# Variants of a minibinder against a Brachyspira tetratricopeptide repeat protein

The target is a tetratricopeptide repeat-containing protein from Brachyspira, or possibly one domain of it.

Target sequence: MNDNLIDIKNLAKQKFNLSLYKDVVDIINNFLNDFRNCSDSEIYYIRGLANQELKLYENAIDDYDKAIKLNSNDEKMYYLRALSKFQLGLFEEAIRDYNKFIEFNPNYVWAYNDRGNAKYNLGLYYDAIEDYNKAIELKPDNELAYHNMANAKYNIGLYEEAIKDYNKVLELNPNANIVYCDKNNLKDINNDQ

Starting minibinder, 93 residues: MSEEERRLRPVPGKEVRDEDGNIVANVGENDEGYYLNIPRDPRVIKAYRLDFELTDEQLEEIYEAYEEEDDDEELDARLRELLYEFLREYDEQ

The two are predicted to dock like this:
Amino acid sequence: MNDNLIDIKNLAKQKFNLSLYKDVVDIINNFLNDFRNCSDSEIYYIRGLANQELKLYENAIDDYDKAIKLNSNDEKMYYLRALSKFQLGLFEEAIRDYNKFIEFNPNYVWAYNDRGNAKYNLGLYYDAIEDYNKAIELKPDNELAYHNMANAKYNIGLYEEAIKDYNKVLELNPNANIVYCDKNNLKDINNDQ
Amino acid sequence: MSEEERRLRPVPGKEVRDEDGNIVANVGENDEGYYLNIPRDPRVIKAYRLDFELTDEQLEEIYEAYEEEDDDEELDARLRELLYEFLREYDEQ
């Protein structure tokens, strides 16, 4: 194993843990510029995470592609690549990566919710509802899945069912991110500069 | 207020769809008021509770804001401005 590679990875991880994501990318870029044939999947994984935190999603996908090419059985790379693809609006590609991750992790609640979200954005509302139901089966108090399922049901005209799901959200979290637009809040909006 | 009184009911005809038929906004109501839902970002739950009913013209202004703002935080800021302006209009009646 190359001791320089180990030292670079450890330094990059230390910078990542300090939220110094640009430093992580710079450290790894400098190393890879000198060692262009690096076959270590972890260094690409680390740079991919940093690029994702910097919202450089195309760069993150490229890094995850390289990590997957080097180790196609590391299932977390598919999930991470799907998340970046989702952010770029590449919903069909994200679904394929979520499918691959779910093959390894069939009880991971968030993957079903996230795949459902990608399907929702493609207008595949019935398929999205199936995924949200799976997320709810795995975690019955998943208010986000109920909310997203309600949105999908509303899109396909299932209004009474959608309202039941919105009501479940309010039951589970009565204070969930609700903006109150009433006389009591008028003064606060006008005075906050 | 009992659980039954907090249960949302649909408000017929108070949904907004884009040109492709996708929901931009929908409204529920209960004894506390009206709940405007804008299903834009599926990663967050976001609703606006109003103590007044939106007119069809006001829903069209909401659609215009939805179409104009690509950034979810800018949309939220724009929607808050619109809704408080609508509230002022309602209060002046």

Nothing here is measured in a lab: the structures are predictions, and each effect is called from how a model rates the interface.

## The strand pairing and its neighbours

The first candidate changes the binder's aspartate 51 to arginine, and the predicted effect is negative. Asp51 sits in a loop just past the binder's fourth strand, against the target's Asp182. Reversing the charge might be expected to turn a repulsion into a salt bridge, yet the model can no longer place the binder with confidence. The contacts do not explain why, and the starting sequence remains the working design.

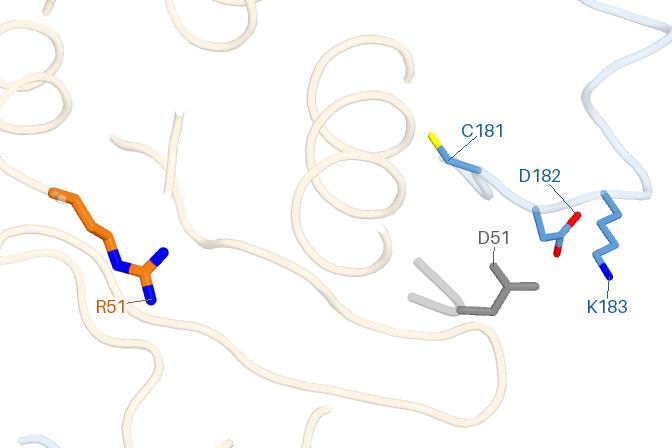
Aspartate 51 to arginine, laid onto the earlier pose, with the old side chain in gray, the new one in orange and the target's Cys181, Asp182 and Lys183 in blue. The close-ups each come from a single predicted structure, whose polar contacts are dashed; the text goes by what most predictions agree on, which may be fewer bonds.

Changing tyrosine 48 to glutamine, within the binder's fourth strand, is predicted to weaken binding. Tyr48 rests on the target's Val179, and with glutamine there is no reliable pose. A flexible, polar amide probably covers a hydrophobic valine less well than a broad ring does. The tyrosine stays.

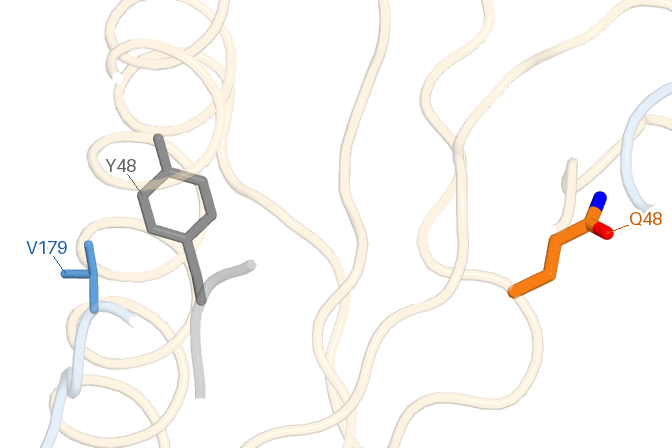
Tyrosine 48 to glutamine, overlaid on the earlier pose beside the target's Val179.

Next come two loop substitutions, isoleucine 23 to threonine and arginine 43 to leucine. Computed binding goes down. The binder's Ile23 lies against the target's Tyr154 and Asn155, with a backbone hydrogen bond to the latter, while its Arg43 only grazes the target's Gln87 and Leu144. The candidate's placement is uncertain, so the cost could come from a more polar residue at 23, the lost charge at 43, or both. Neither is kept.

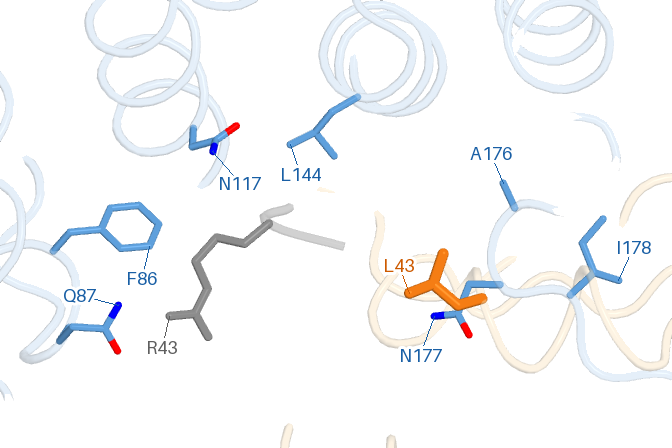
Arginine 43 to leucine on the earlier pose, with target residues including Phe86, Gln87 and Leu144.

A candidate carrying glutamate 3 to histidine and isoleucine 45 to tyrosine is predicted to bind more weakly. Both are binder loop positions. Glu3 lies near a like charge, the target's Glu171, and Ile45 nestles among the target's Glu143, Leu144, His147 and Val169. Tyrosine may be too large for that recess, although with two changes and no trustworthy pose this is only an inference. The pair is dropped.

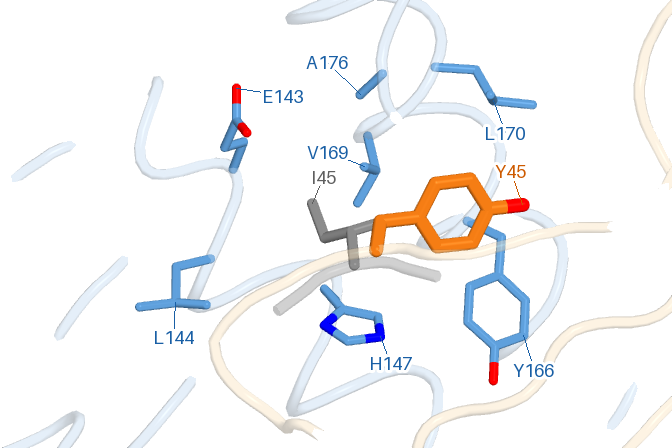
Isoleucine 45 to tyrosine among the target's Glu143, Leu144, His147 and Val169.

On the binder's third strand, asparagine 37 to serine is predicted to be harmful. Asn37 hydrogen bonds to the target's His147, Asn151 and Tyr166, and the model finds no convincing arrangement with serine in its place. A short hydroxyl side chain presumably cannot span the partners that the amide reaches, so asparagine is retained.

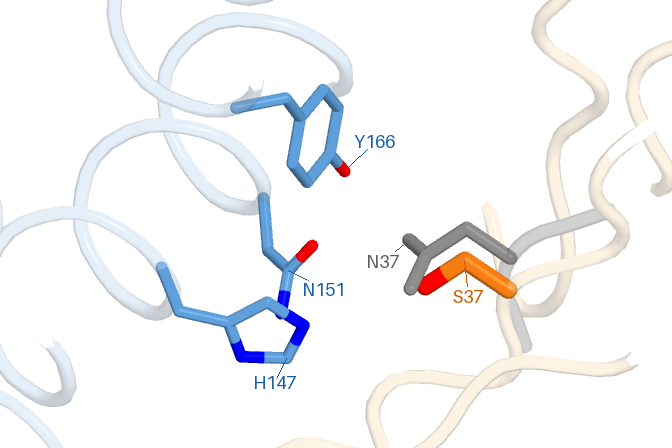
Asparagine 37 to serine, with the target's His147, Asn151 and Tyr166.

Back on the fourth strand, alanine 47 to valine is predicted to strengthen binding greatly. Either residue makes the same backbone hydrogen bond with the target's Val179, pairing a binder strand with a target strand. Elsewhere, the binder's Glu15 gains a hydrogen bond to the target's Tyr154, and its Ile45 shifts its packing from the target's Val169 to Asn177. These small changes hardly explain so large an effect. One plausible reading is that valine, being branched at the beta carbon, favors an extended backbone and steadies the pairing. Val47 enters the working design.

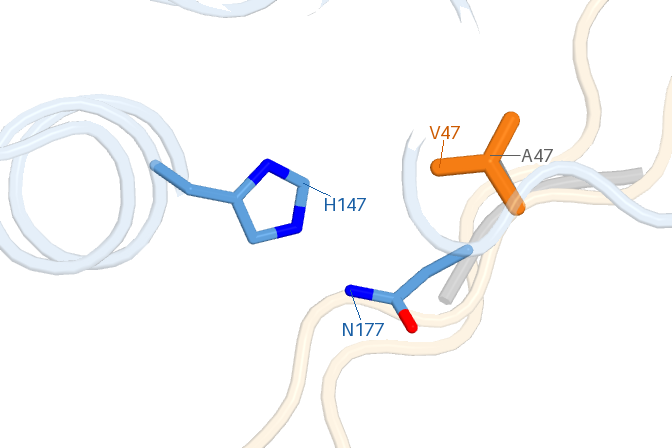
Alanine 47 to valine near the target's His147 and Asn177.

## The target's helices and the edges of the site

The next candidate combines asparagine 22 to aspartate with proline 39 to tyrosine, and the predicted effect is strongly negative. In the working design's loops, Asn22 hydrogen bonds to the target's Tyr125 and Pro39 leans on the target's Asn151. The candidate has no dependable pose. Aspartate gives up the amide's hydrogen bond donor, and tyrosine replaces a compact, rigid residue with a bulky one. Either could be responsible, and both are discarded.

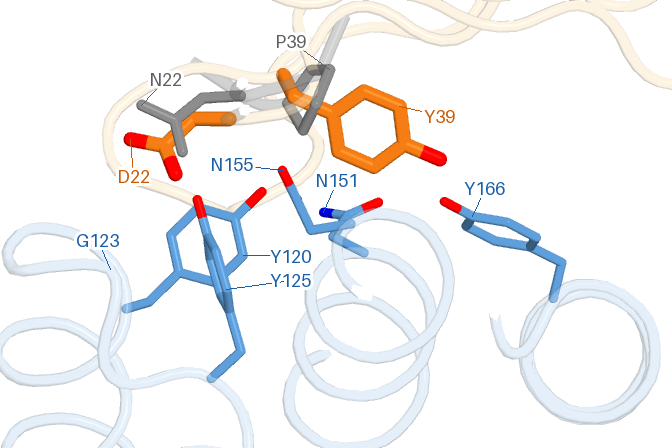
Proline 39 to tyrosine and asparagine 22 to aspartate, laid onto the earlier pose near the target's Tyr120, Tyr125, Asn151 and Asn155.

With glycine 28 to phenylalanine and aspartate 91 to glutamate, computed binding goes up. Gly28, on the binder's second strand, makes no steady contact, whereas Phe28 lays its ring against the target's Ile163 and Tyr166. On the binder's second helix, Asp91 forms a salt bridge with the target's Lys183, which Glu91 only brushes in this model. The binder's Arg49 also picks up the target's Ile178. Covering a hydrophobic patch seems the likelier source of the gain, but neither substitution is tested alone. Both are carried forward.

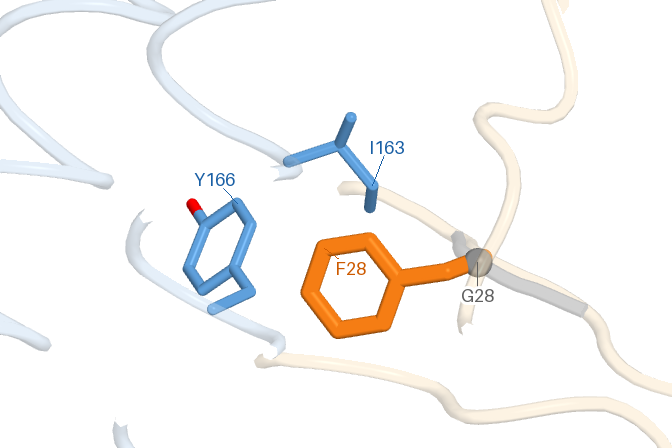
Glycine 28 to phenylalanine, with the target's Ile163 and Tyr166.

Asparagine 26 to threonine, together with tyrosine 84 to arginine, is predicted to weaken binding. On the second strand, Thr26 still touches the target's Tyr154 but lacks asparagine's hydrogen bond to the target's Tyr166. On the second helix, Tyr84 spreads over the target's Cys181, Asn185, Leu186 and Ile189 and hydrogen bonds to the backbone of its Tyr180. Of these partners, arginine keeps only Leu186, perhaps because a charged chain suits this largely nonpolar surface poorly. Both positions lose contacts, and the working design is unchanged.

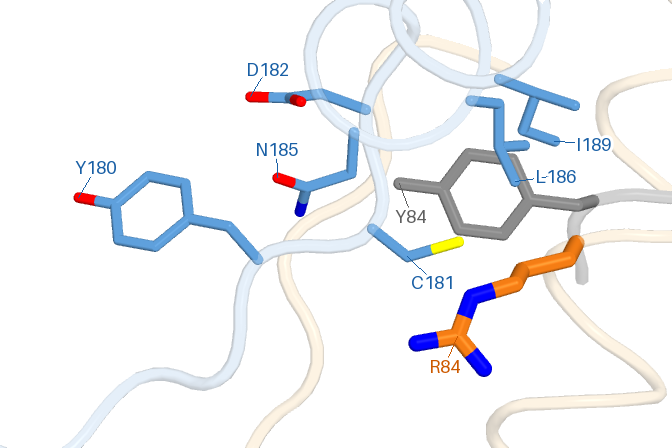
Tyrosine 84 to arginine, with target residues including Cys181, Asn185, Leu186 and Ile189.

Leucine 8 to phenylalanine, in a loop near the binder's N terminus, leaves computed binding about the same. Both side chains lie across the target's Tyr166, Asn167 and Leu170, and the backbone hydrogen bond to Asn167 persists. Some contacts come and go elsewhere, including a new hydrogen bond from the binder's Arg43 to the target's Gln87. The site appears to accept a larger hydrophobic residue without rewarding it, and leucine stays.

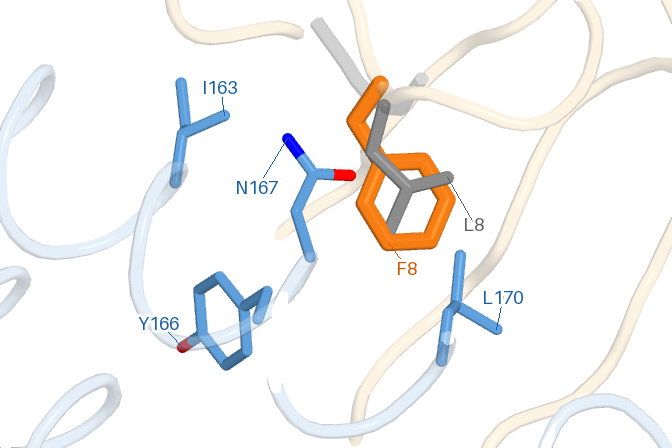
Leucine 8 to phenylalanine beside the target's Ile163, Tyr166, Asn167 and Leu170.

## The binder's loops

When proline 39 to glutamate is paired with proline 42 to glycine, the candidate is predicted to bind far more weakly. Pro39 ordinarily meets the target's Asn151, while Pro42 sits on the target's Asn117 and makes a backbone hydrogen bond to its Asn148. Without them, the model cannot settle on a binding mode. The prolines probably hold this loop in shape, and glycine in particular would loosen it, though their separate contributions are unknown. Both prolines remain.

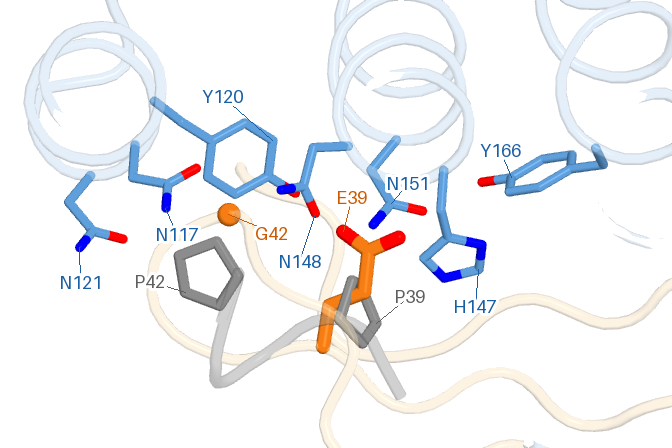
Proline 42 to glycine and proline 39 to glutamate, overlaid on the earlier pose with the target's Asn117, Tyr120, Asn148 and Asn151.

Arginine 7 to tyrosine and isoleucine 23 to valine are together predicted to be helpful. Arg7 scarcely reaches the target's Asn167, whereas Tyr7 packs against both that residue and the target's Ile163. Val23 preserves isoleucine's contacts with the target's Tyr154 and Asn155. The binder's proline loop also engages more fully: Pro39 gains a backbone hydrogen bond to the target's Tyr120, and Pro42 meets the target's Tyr120 and Asn121. The new ring is an appealing explanation, but the credit belongs to the pair, and both join the working design.

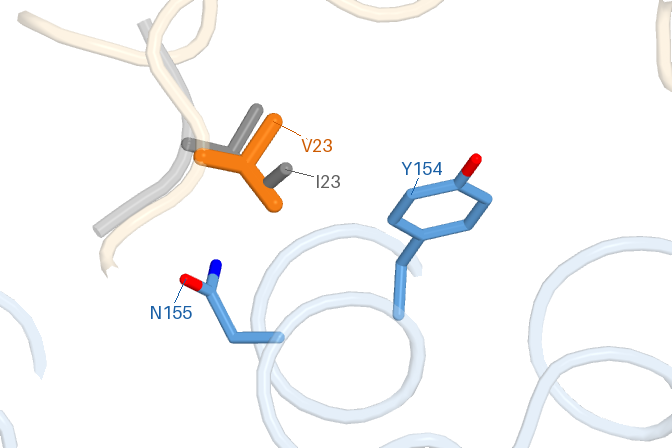
Isoleucine 23 to valine, with the target's Tyr154 and Asn155.

The combination of leucine 8 to methionine and leucine 87 to valine is predicted to be harmless, with no clear gain. Met8 stays against the target's Tyr166 and Leu170 and keeps the backbone hydrogen bond to its Asn167, though it no longer packs there. On the second helix, Val87 retains the target's Asp182 and Leu186 and adds Cys181. These nonpolar exchanges seem to do much the same job as the leucines, and they are not adopted.

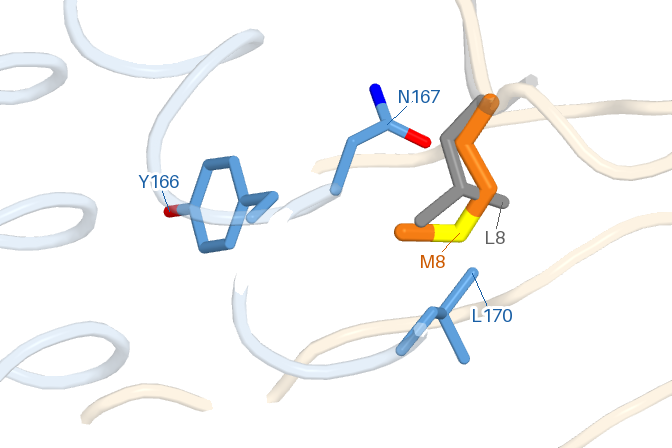
Leucine 8 to methionine next to the target's Tyr166, Asn167 and Leu170.

## In and around the binder's strands

For isoleucine 45 to valine with arginine 49 to leucine, the predicted effect is negative. The shorter Val45 holds on to the target's Leu144 and His147 but loses Glu143 and Asn177. On the fourth strand, Leu49 maintains the backbone pairing with the target's Val179 and Cys181, but cannot replace arginine's salt bridge to its Asp182. The binder's Asn37 also loses its bond to the target's Tyr166, and the prolines let go of the target's Tyr120. An underfilled recess and a missing charge pair could each contribute, and neither substitution is kept.

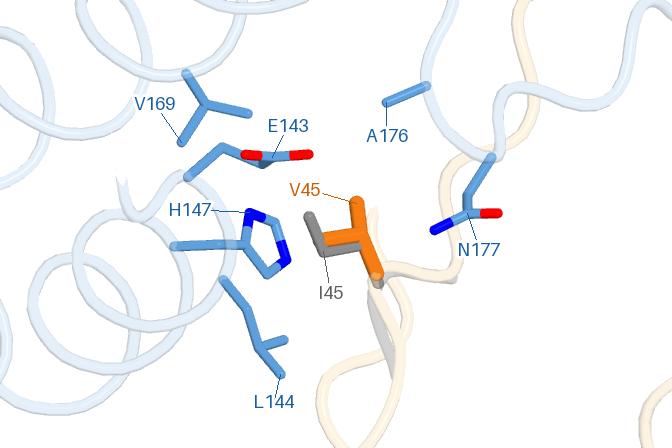
Isoleucine 45 to valine amid the target's Glu143, Leu144, His147 and Asn177.

Another candidate changes asparagine 30 to histidine and valine 44 to isoleucine. Computed binding goes down sharply. Locally this is surprising: Asn30, on the second strand, only skims the target's Leu170, while His30 packs against it and hydrogen bonds to the target's Asn167. Loop residue 44 hardly meets the target's Leu144 either way. However, despite some gains elsewhere, the binder's Tyr7 loses the target's Ile163 and Asn167, and its Leu8 loses the target's Tyr166. Histidine may be displacing the N-terminal loop from a surface they share. The candidate is set aside.

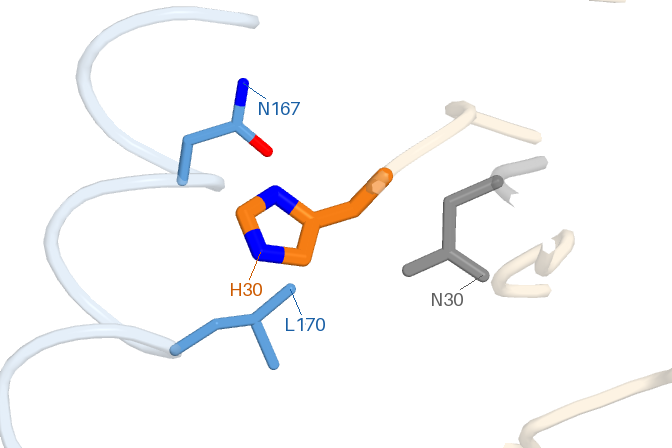
Asparagine 30 to histidine, with the target's Asn167 and Leu170.

Tyrosine 7 to leucine plus asparagine 37 to isoleucine is predicted to weaken binding greatly. Leu7 reaches the target's Asn167 but not its Ile163. Ile37 fits against the target's His147 and Tyr166, yet makes none of asparagine's hydrogen bonds. The bond from the binder's Asn26 to the target's Tyr166 also disappears, as do the proline contacts with the target's Tyr120. Taken with the serine candidate, this suggests that position 37 needs both reach and polarity, although position 7 may share the blame here. The working design stands.

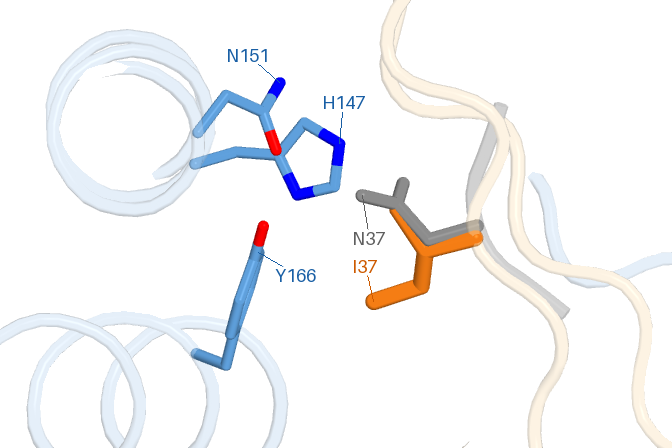
Asparagine 37 to isoleucine, with the target's His147, Asn151 and Tyr166.

## The whole interface

The best design in the series carries arginine 7 to tyrosine, isoleucine 23 to valine, glycine 28 to phenylalanine, alanine 47 to valine and aspartate 91 to glutamate. It is predicted to bind far more tightly than the start, with a confidently modelled interface.

Final sequence: MSEEERYLRPVPGKEVRDEDGNVVANVFENDEGYYLNIPRDPRVIKVYRLDFELTDEQLEEIYEAYEEEDDDEELDARLRELLYEFLREYEEQ

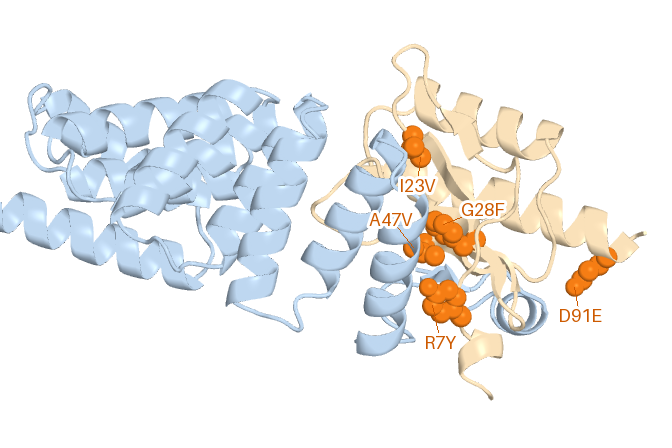
The final complex, with the target in pale blue, the binder in pale orange and the side chains that differ from the start as orange spheres.

The predictions favor a binder that pairs a strand with the target's Val179 to Cys181. That strand does best with valine at 47, the only gain traced to a single substitution, an aromatic ring at 48, and arginine at 49 facing the target's Asp182. Against the target's helices, they favor an amide at binder position 37 to link His147, Asn151 and Tyr166.

The evidence from paired substitutions is less direct. It supports rings at binder positions 7 and 28 around the target's Ile163, isoleucine at 45, prolines at 39 and 42, asparagine at 26, a branched nonpolar residue at 23 and tyrosine at 84. Binder positions 8 and 87 tolerate other hydrophobic side chains.

The predictions disfavor shortening the amide at 37 or making it nonpolar, replacing the prolines, resizing residue 45 and placing arginine at 51. They also caution against adding a contact, as at position 30, where it may displace ones the binder already makes.